Mutational analysis of a minibinder against a PTS EIIB type-2 domain

The starting design is an 86-residue minibinder that rests its first and third helices against a PTS EIIB type-2 domain-containing protein from Bacillota. Binding has not been measured; all structures and effects described here are computed predictions.

Target sequence: MLKIVTVCGLGVGSSLIMKITVDNAMAQLGVKCNIEHWDMGTVKGKECDLIVTTNGFKKQFADQDNVVFVENIVDVNEMKKALKTYLEAKSLL

Starting design: SPNEPLDLEKLIEILDKMGRPSGAVIRMIEEGRKEDPEVRRKLRRFLRWYEVAMRYVMERRGNKLARQVARALREIRRELMDLVFN

Folding the sequences together gives this model.
């Protein structure tokens, strides 16, 4: 089962909203996953397959190839497109 | 029917205020500090903001996002309470 972590900013509010959007997008793609939402301060120690975050954090994740970036955290269609592209590239779709 | 309009920025602000103490509780427990009095202080702060967040989304439960957030909040509260007391 794919382990996804959503992360945004210093607080968990936007990462929770993003988790809801990811859950909706993955349901539309028909892919089972476990999604946790974390703040930037706690994500470092978490074991996960994929991190979903926003474009403002590209520098923080520049050395990782398992990160998906989105601009609008409530846009299910943008999220679905970004996740689909990632999953196809990893042969998970 | 609770149809007050949902303000996304306000909702995020409330959730951030709730999330800071909940994140602190989780970190302290992971550090083996479950019995530190600060864990209970942060838990009480979390619970106060949880009630604010829950009221906000329940007054807007005609909105799909508000209903999804309400469900997530109940799960977070349950998990955090289990972590602190079990």
């Amino acid at each position: 089962m794919l382990k996804i972590v959503t992360v945004c900013g210093l607080g968990v509010g936007s990462s929770l909203i993003m988790k809801i959007t990811v859950d909706n997008a993955m349901a539309q793609l028909g892919v089972k996953c476990n999604i946790e939402h974390w703040d930037m301060g706690t994500v470092k120690g978490k074991e996960c397959d994929l991190i979903v975050t926003t474009n403002g954090f590209k520098k923080q994740f520049a050395d990782q190839d398992n990160v998906v970036f989105v601009e609008n955290i409530v846009d299910v269609n943008e999220m679905k497109k970004a996740l689909k592209t990632y999953l196809e590239a990893k042969s998970l779709l | 029917s609770p149809n007050e309009p949902l303000d996304l920025e306000k909702l995020i602000e409330i959730l951030d205020k709730m999330g800071r103490p909940s994140g602190a509780v989780i970190r302290m427990i992971e550090e083996g500090r479950k019995e530190d009095p600060e864990v209970r202080r942060k838990l009480r702060r979390f619970l106060r903001w949880y009630e604010v967040a829950m009221r906000y989304v329940m007054e807007r439960r005609g909105n799909k996002l508000a209903r999804q957030v309400a469900r997530a909040l109940r799960e977070i509260r349950r998990e955090l309470m289990d972590l602190v007391f079990n």

On binder helix 1, Leu8, Ile12 and Leu15 cover target Gly13, Ser14, Leu16, Ile17 and Val74, while Asp16 hydrogen-bonds to the target backbone at Val12 and Gly13. On helix 3, Leu65, Gln68 and Val69 surround target Ile20, and Ile76 meets target Leu16. All mutations are in the binder, and each mutant is built from and compared with the template, the best design so far.

1. S22Y+V25I+R45E changes two residues in helix 1 and one in helix 2, none in sustained contact with the target. The prediction is that binding is down. The new side chains also make no lasting contact, and although the binder shifts on the target, the contacts do not explain the loss.

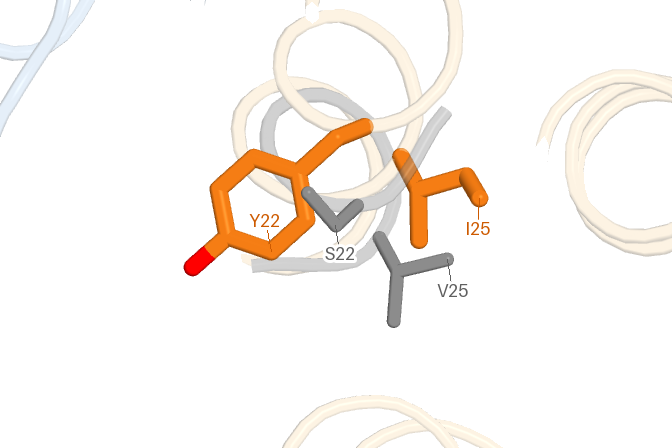
S22Y and V25I, with old side chains gray and new ones orange; target residues, blue in other close-ups, are too distant to appear. Dashes in these pictures mark polar contacts in a single prediction; the text goes by what most predictions agree on, which may be fewer bonds.

2. D16P+E30D+I76L replaces Asp16, which touches target Gly11 and bonds to the adjoining backbone, Glu30, which grazes target Lys46, and Ile76, on target Leu16. With these mutations, binding is expected to weaken greatly. No reliable binding arrangement emerges. Proline cannot make the aspartate's hydrogen bonds and may distort helix 1, though its effect is not isolated.

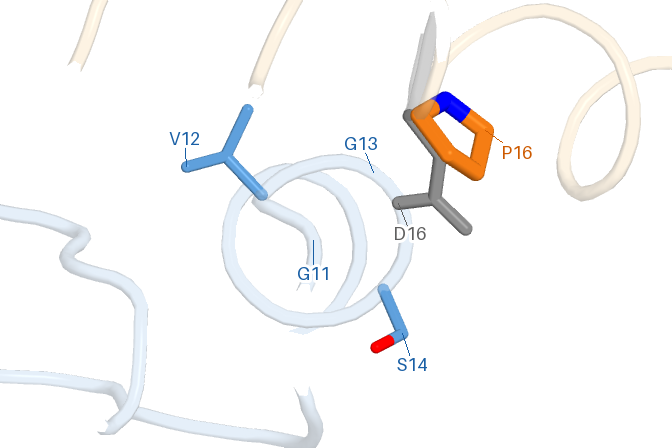
D16P overlaid on the template's pose, beside target Gly11, Val12, Gly13 and Ser14.

3. E30R+I76M again alters the residues near target Lys46 and Leu16. In the model, this mutant roughly matches the template, which is retained. Arg30 lies against target Trp38, while Met76 makes no consistent contact, so a gain and a loss may cancel.

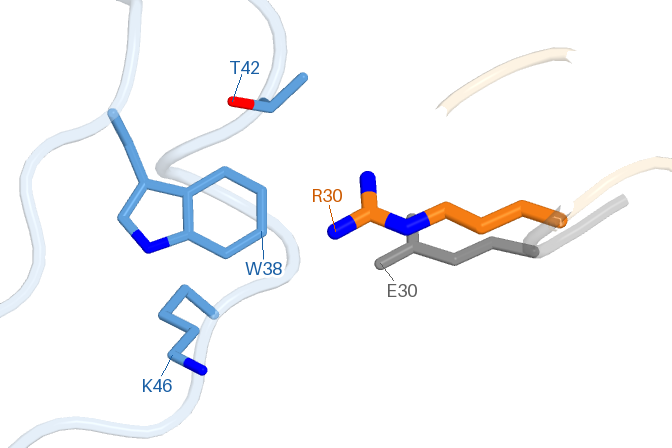
E30R with target Trp38, Thr42 and Lys46.

4. G62A+A72E changes a loop glycine with no regular target contact and a helix 3 alanine that just reaches target Leu16. The predicted verdict is improvement, and this mutant becomes the template. Glu72 lies across target Leu16 and Ile20 and forms a salt bridge with target Lys19. Ala62 gains no contact, so the glutamate's reach and charge are the likelier cause.

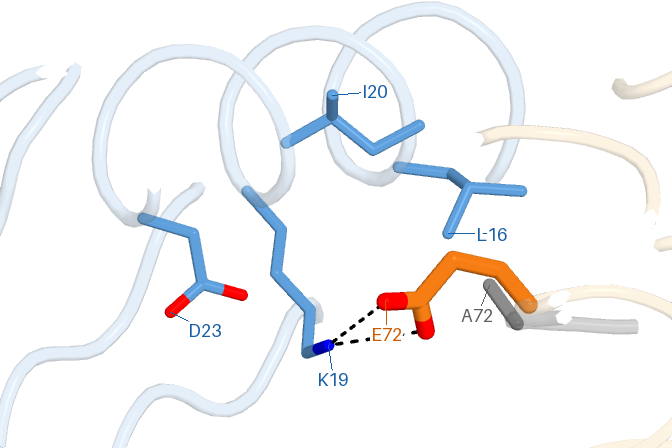
A72E with target Leu16, Lys19, Ile20 and Asp23.

5. I12D+L15H+R27H replaces Ile12, on target Gly13 and Ser14, Leu15, on target Gly13, Leu16 and Ile17, and the noncontacting Arg27. Computed binding is sharply down. The binder cannot be placed with confidence, probably because polar side chains suit this largely nonpolar patch poorly.

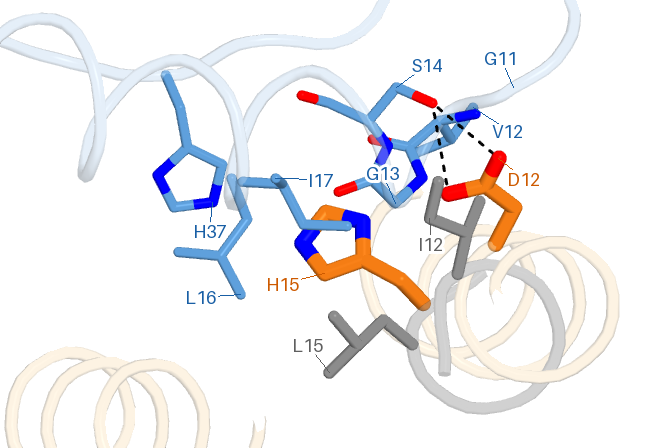
L15H and I12D with target residues including Gly13, Ser14, Leu16 and Ile17.

6. E4S+G19L+I76M changes a noncontacting loop residue, Gly19 of helix 1, which brushes target Val12, and Ile76, on target Leu16. If these are introduced, binding is predicted to weaken. Leu19 covers target Val12 and Leu16, and Met76 still meets target Leu16. These contacts offer no clear reason for the decline.

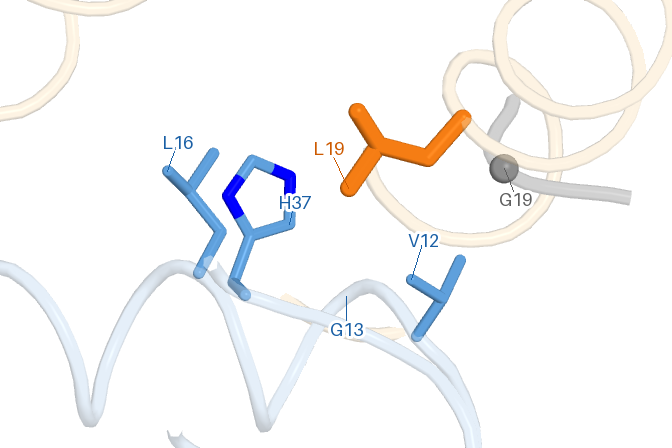
G19L with target Val12, Gly13, Leu16 and His37.

7. L15A+I76V shortens two side chains that touch target Leu16, with Leu15 also reaching target Gly13 and Ile17. The modelled binder falls far below the template. It has no dependable docked position, which suggests that the smaller residues leave the hydrophobic interface underfilled.

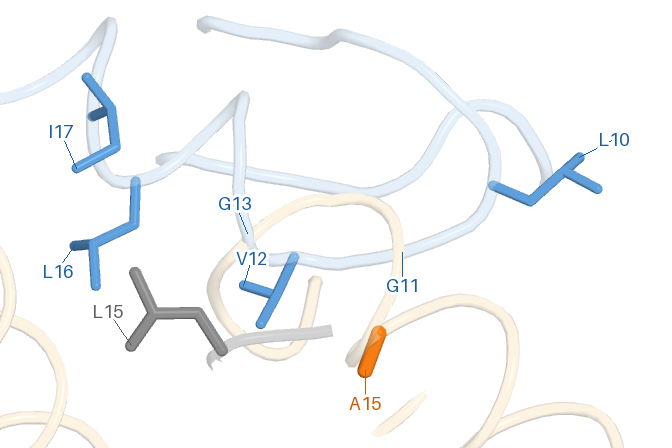
L15A overlaid on the template's pose, near target Gly13, Leu16 and Ile17.

8. I12R+D16P+E72A changes the residues that cover target Gly13 and Ser14, bond to the target backbone, and pair with target Lys19, respectively. The computed verdict is severe impairment. No trustworthy complex is obtained. Packing, hydrogen bonding and charge pairing are altered together, and any of them could account for this.

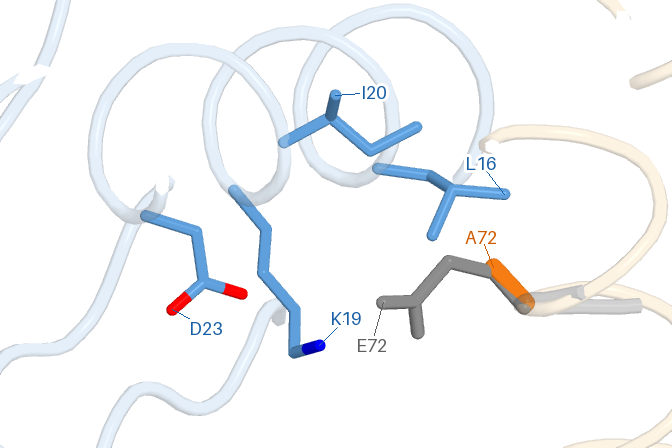
E72A overlaid on the template's pose, with target Leu16, Lys19, Ile20 and Asp23.

9. E9P+E72A replaces the noncontacting Glu9 of helix 1 and Glu72, which engages target Leu16, Lys19 and Ile20. The model's call is that binding is far down. Ala72 only skims target Leu16, and the salt bridge is gone. That loss probably matters, although a proline within the helix may add to it.

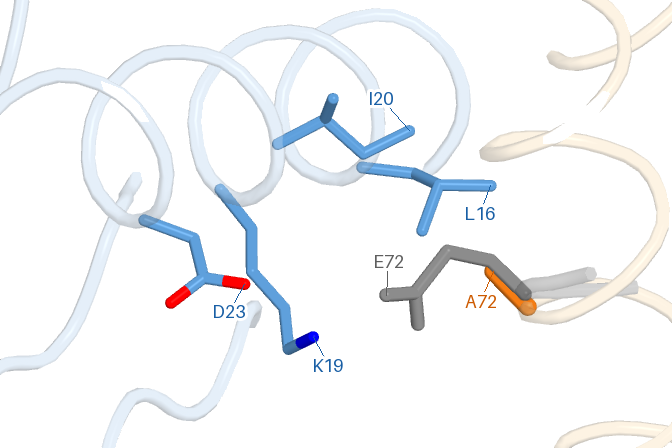
E72A with target Leu16, Lys19, Ile20 and Asp23.

10. G19L+R45D+Q68D changes Gly19, at the edge of target Val12, the noncontacting Arg45, and Gln68, which touches target Ile20 and hydrogen-bonds to target Asn24. Binding is expected to improve, and all three mutations pass into the template. Leu19 covers target Val12 and Leu16, and Asp68 keeps both of the glutamine's interactions. Binder Leu11 now meets target Ile17, while Leu65 loosens from target Ile20. The added hydrophobic packing plausibly helps, but mutant 6 also carries G19L, so the accompanying mutations appear to matter.

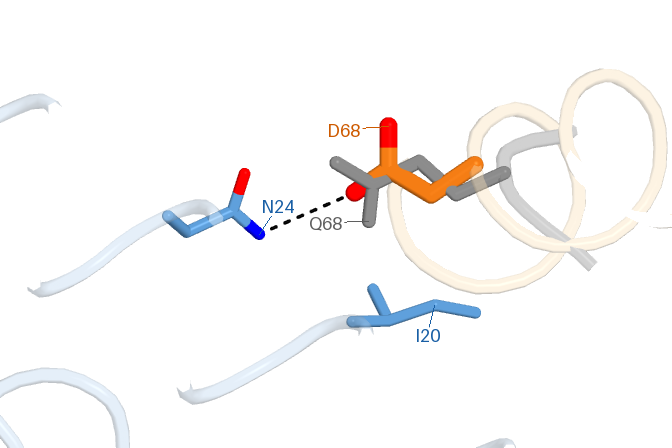
Q68D with target Ile20 and Asn24.

11. L19V+R20M replaces Leu19, on target Val12 and Leu16, and Arg20, which lightly touches target Val12. With these in place, the binder is predicted to underperform the template. Both new residues contact target Val12, but neither reaches target Leu16. Valine may be too short to span the pair.

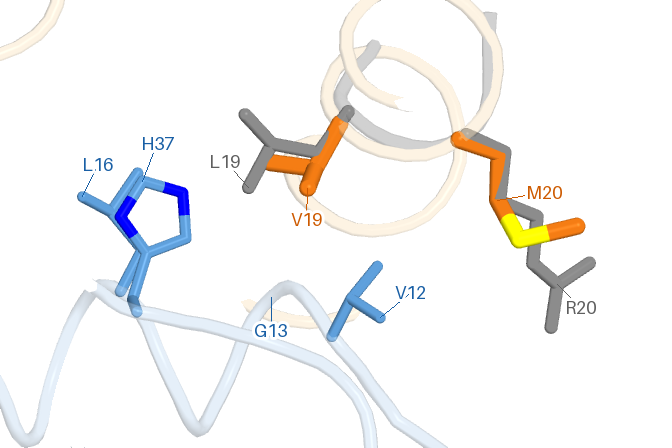
L19V and R20M with target Val12, Gly13, Leu16 and His37.

12. L11I+D16I+E72Q alters Leu11, on target Ile17, Asp16, bonded to the backbone of target Val12, and Glu72, paired with target Lys19 but close to the like-charged target Asp23. The expected verdict is major impairment. The model finds no convincing placement. Isoleucine has no hydrogen-bonding side chain and glutamine has no charge, so the loss of two polar anchors is a likely cause.

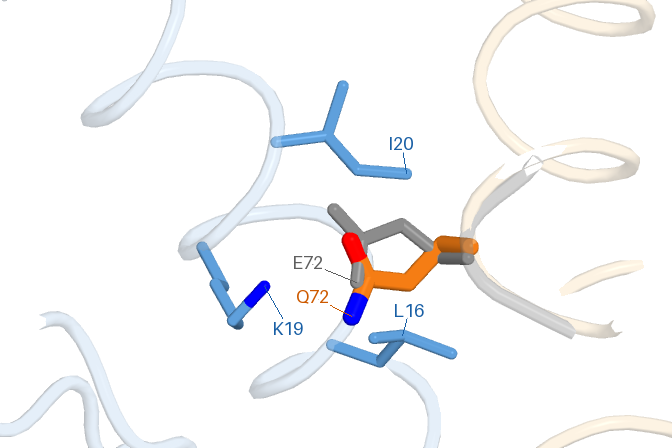
E72Q overlaid on the template's pose, with target Leu16, Lys19 and Ile20.

13. L19Y+L65V changes Leu19, on target Val12 and Leu16, and Leu65, in marginal contact with target Ile17, Ile20 and Val74. Predicted binding is steeply down. Tyr19 keeps the leucine's partners and adds target Gly13 and His37, hydrogen-bonding to the latter. However, Val65 has no persistent contact and binder Leu11 leaves target Ile17. The bulky ring or the shorter valine may unsettle packing along the interface.

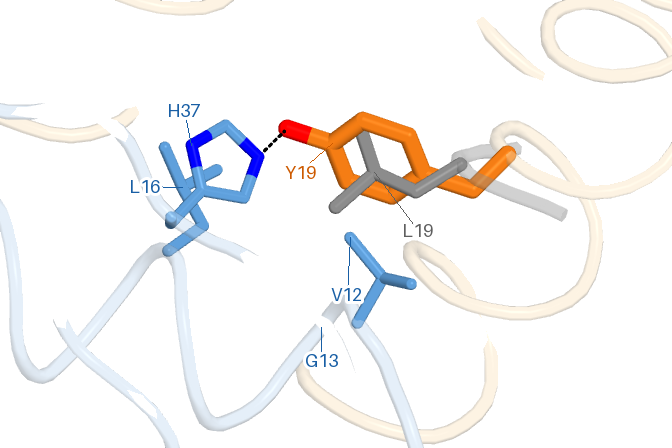
L19Y with target Val12, Gly13, Leu16 and His37.

14. L65V+D68N+I76H changes three helix 3 residues: the peripheral Leu65, Asp68, on target Ile20 and Asn24, and Ile76, on target Leu16. Once they are introduced, modelled binding weakens greatly. Asn68 still touches target Ile20 but lacks the hydrogen bond, and neither Val65 nor His76 holds a contact. Helix 3 seems to lose its grip at several points.

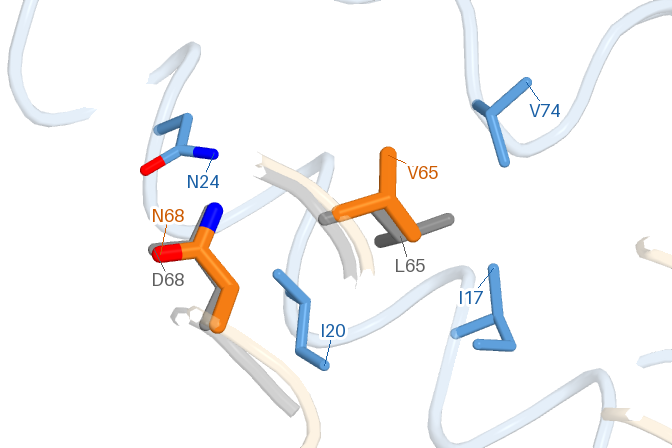
D68N and L65V with target Ile17, Ile20, Asn24 and Val74.

15. L19S+K64N+I76M replaces Leu19 and Ile76, which share target Leu16, and Lys64, which grazes target Asn24. This binder trails the template by a wide margin in the prediction. Ser19 touches only target Val12, Asn64 has no regular partner, and Met76 meets target Leu16 and His37. Reduced hydrophobic coverage by the small, polar serine is a plausible cause.

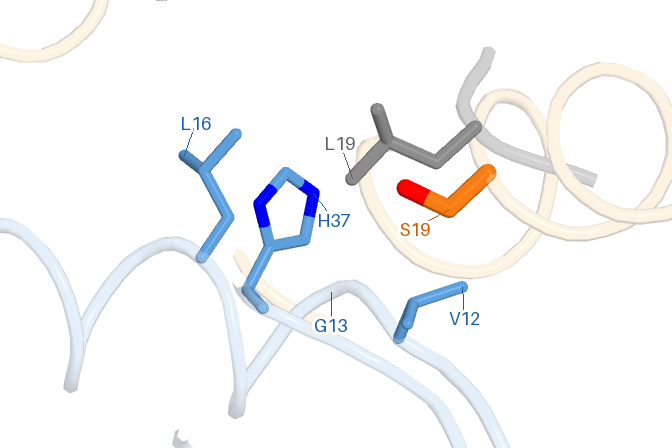
L19S with target Val12, Gly13, Leu16 and His37.

16. M58E+D68Q+E72A changes the noncontacting Met58 of helix 2 and restores the starting residues opposite target Asn24 and Lys19. The modelled verdict is severe impairment. The binder's position becomes uncertain, consistent with a need for the packing and salt bridge of Glu72.

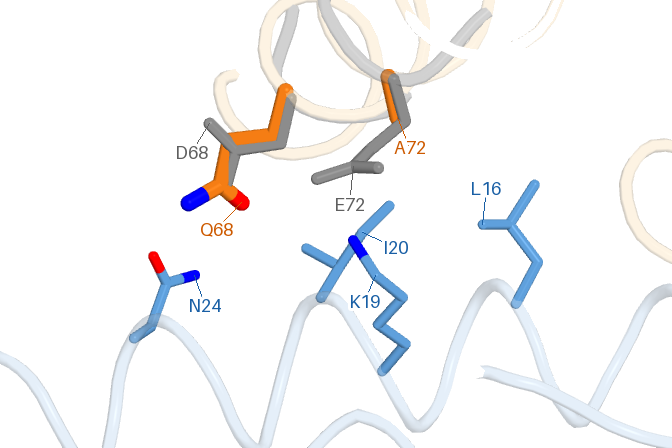
E72A and D68Q overlaid on the template's pose, with target Leu16, Lys19, Ile20 and Asn24.

17. D45R+M58E+D68Q changes two noncontacting helix 2 residues and Asp68, on target Ile20 and Asn24. The computed call is that binding is down. Gln68 keeps both interactions, while binder Leu65 regains target Ile20 and Leu11 loses target Ile17. This reverses the rearrangement in mutant 10, suggesting that Asp45 or Asp68 influences how the binder sits, though M58E may contribute. The decline is milder than in mutant 16, which again points to Glu72.

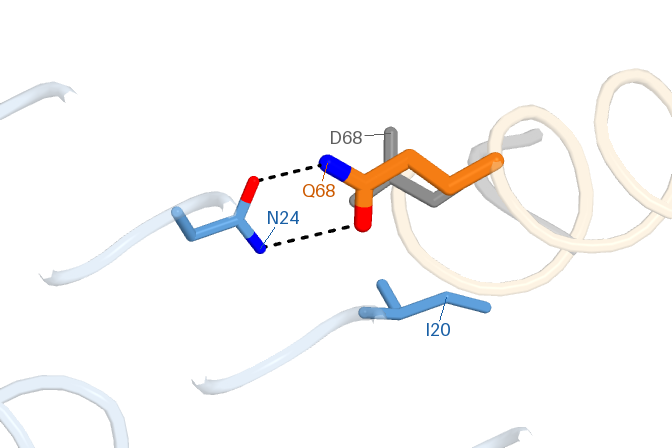
D68Q with target Ile20 and Asn24.

The best design is mutant 10, which carries G19L+R45D+G62A+Q68D+A72E relative to the start. It is predicted to bind far better than the starting design, and its interface is modelled with confidence.

Final design: SPNEPLDLEKLIEILDKMLRPSGAVIRMIEEGRKEDPEVRRKLRDFLRWYEVAMRYVMERRANKLARDVARELREIRRELMDLVFN

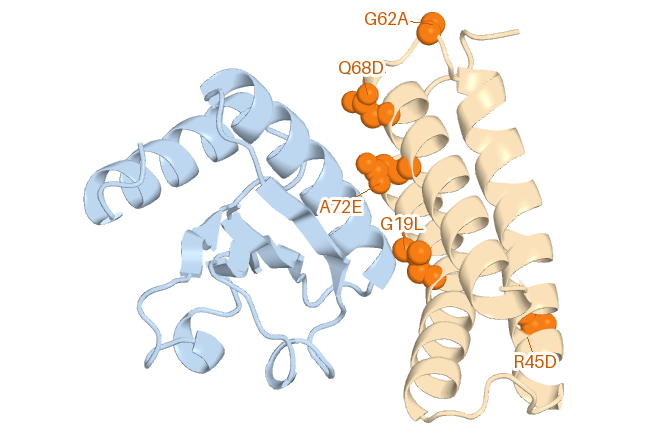
The final complex, with the target pale blue, the binder pale orange, and side chains that differ from the start as orange spheres.

The predictions favor a binder that covers target Val12, Leu16, Ile17, Ile20 and their surroundings with aliphatic side chains. Leu8, Leu11, Ile12, Leu15 and Leu19 provide these on helix 1, and Val69 and Ile76 on helix 3. At binder position 19, leucine spans target Val12 and Leu16, and mutants that exchange it for valine, serine or tyrosine fare worse, even when they add contacts.

Three polar binder residues complete the favored interface: Asp16 bonds to the target backbone at Val12, Asp68 bonds to target Asn24, and Glu72 pairs with target Lys19. The predictions argue against replacing Asp16 or Glu72, placing small or polar residues at position 15 or charged ones at 12, and introducing proline into helix 1. Because every mutant combines mutations, these preferences at single positions remain inferences.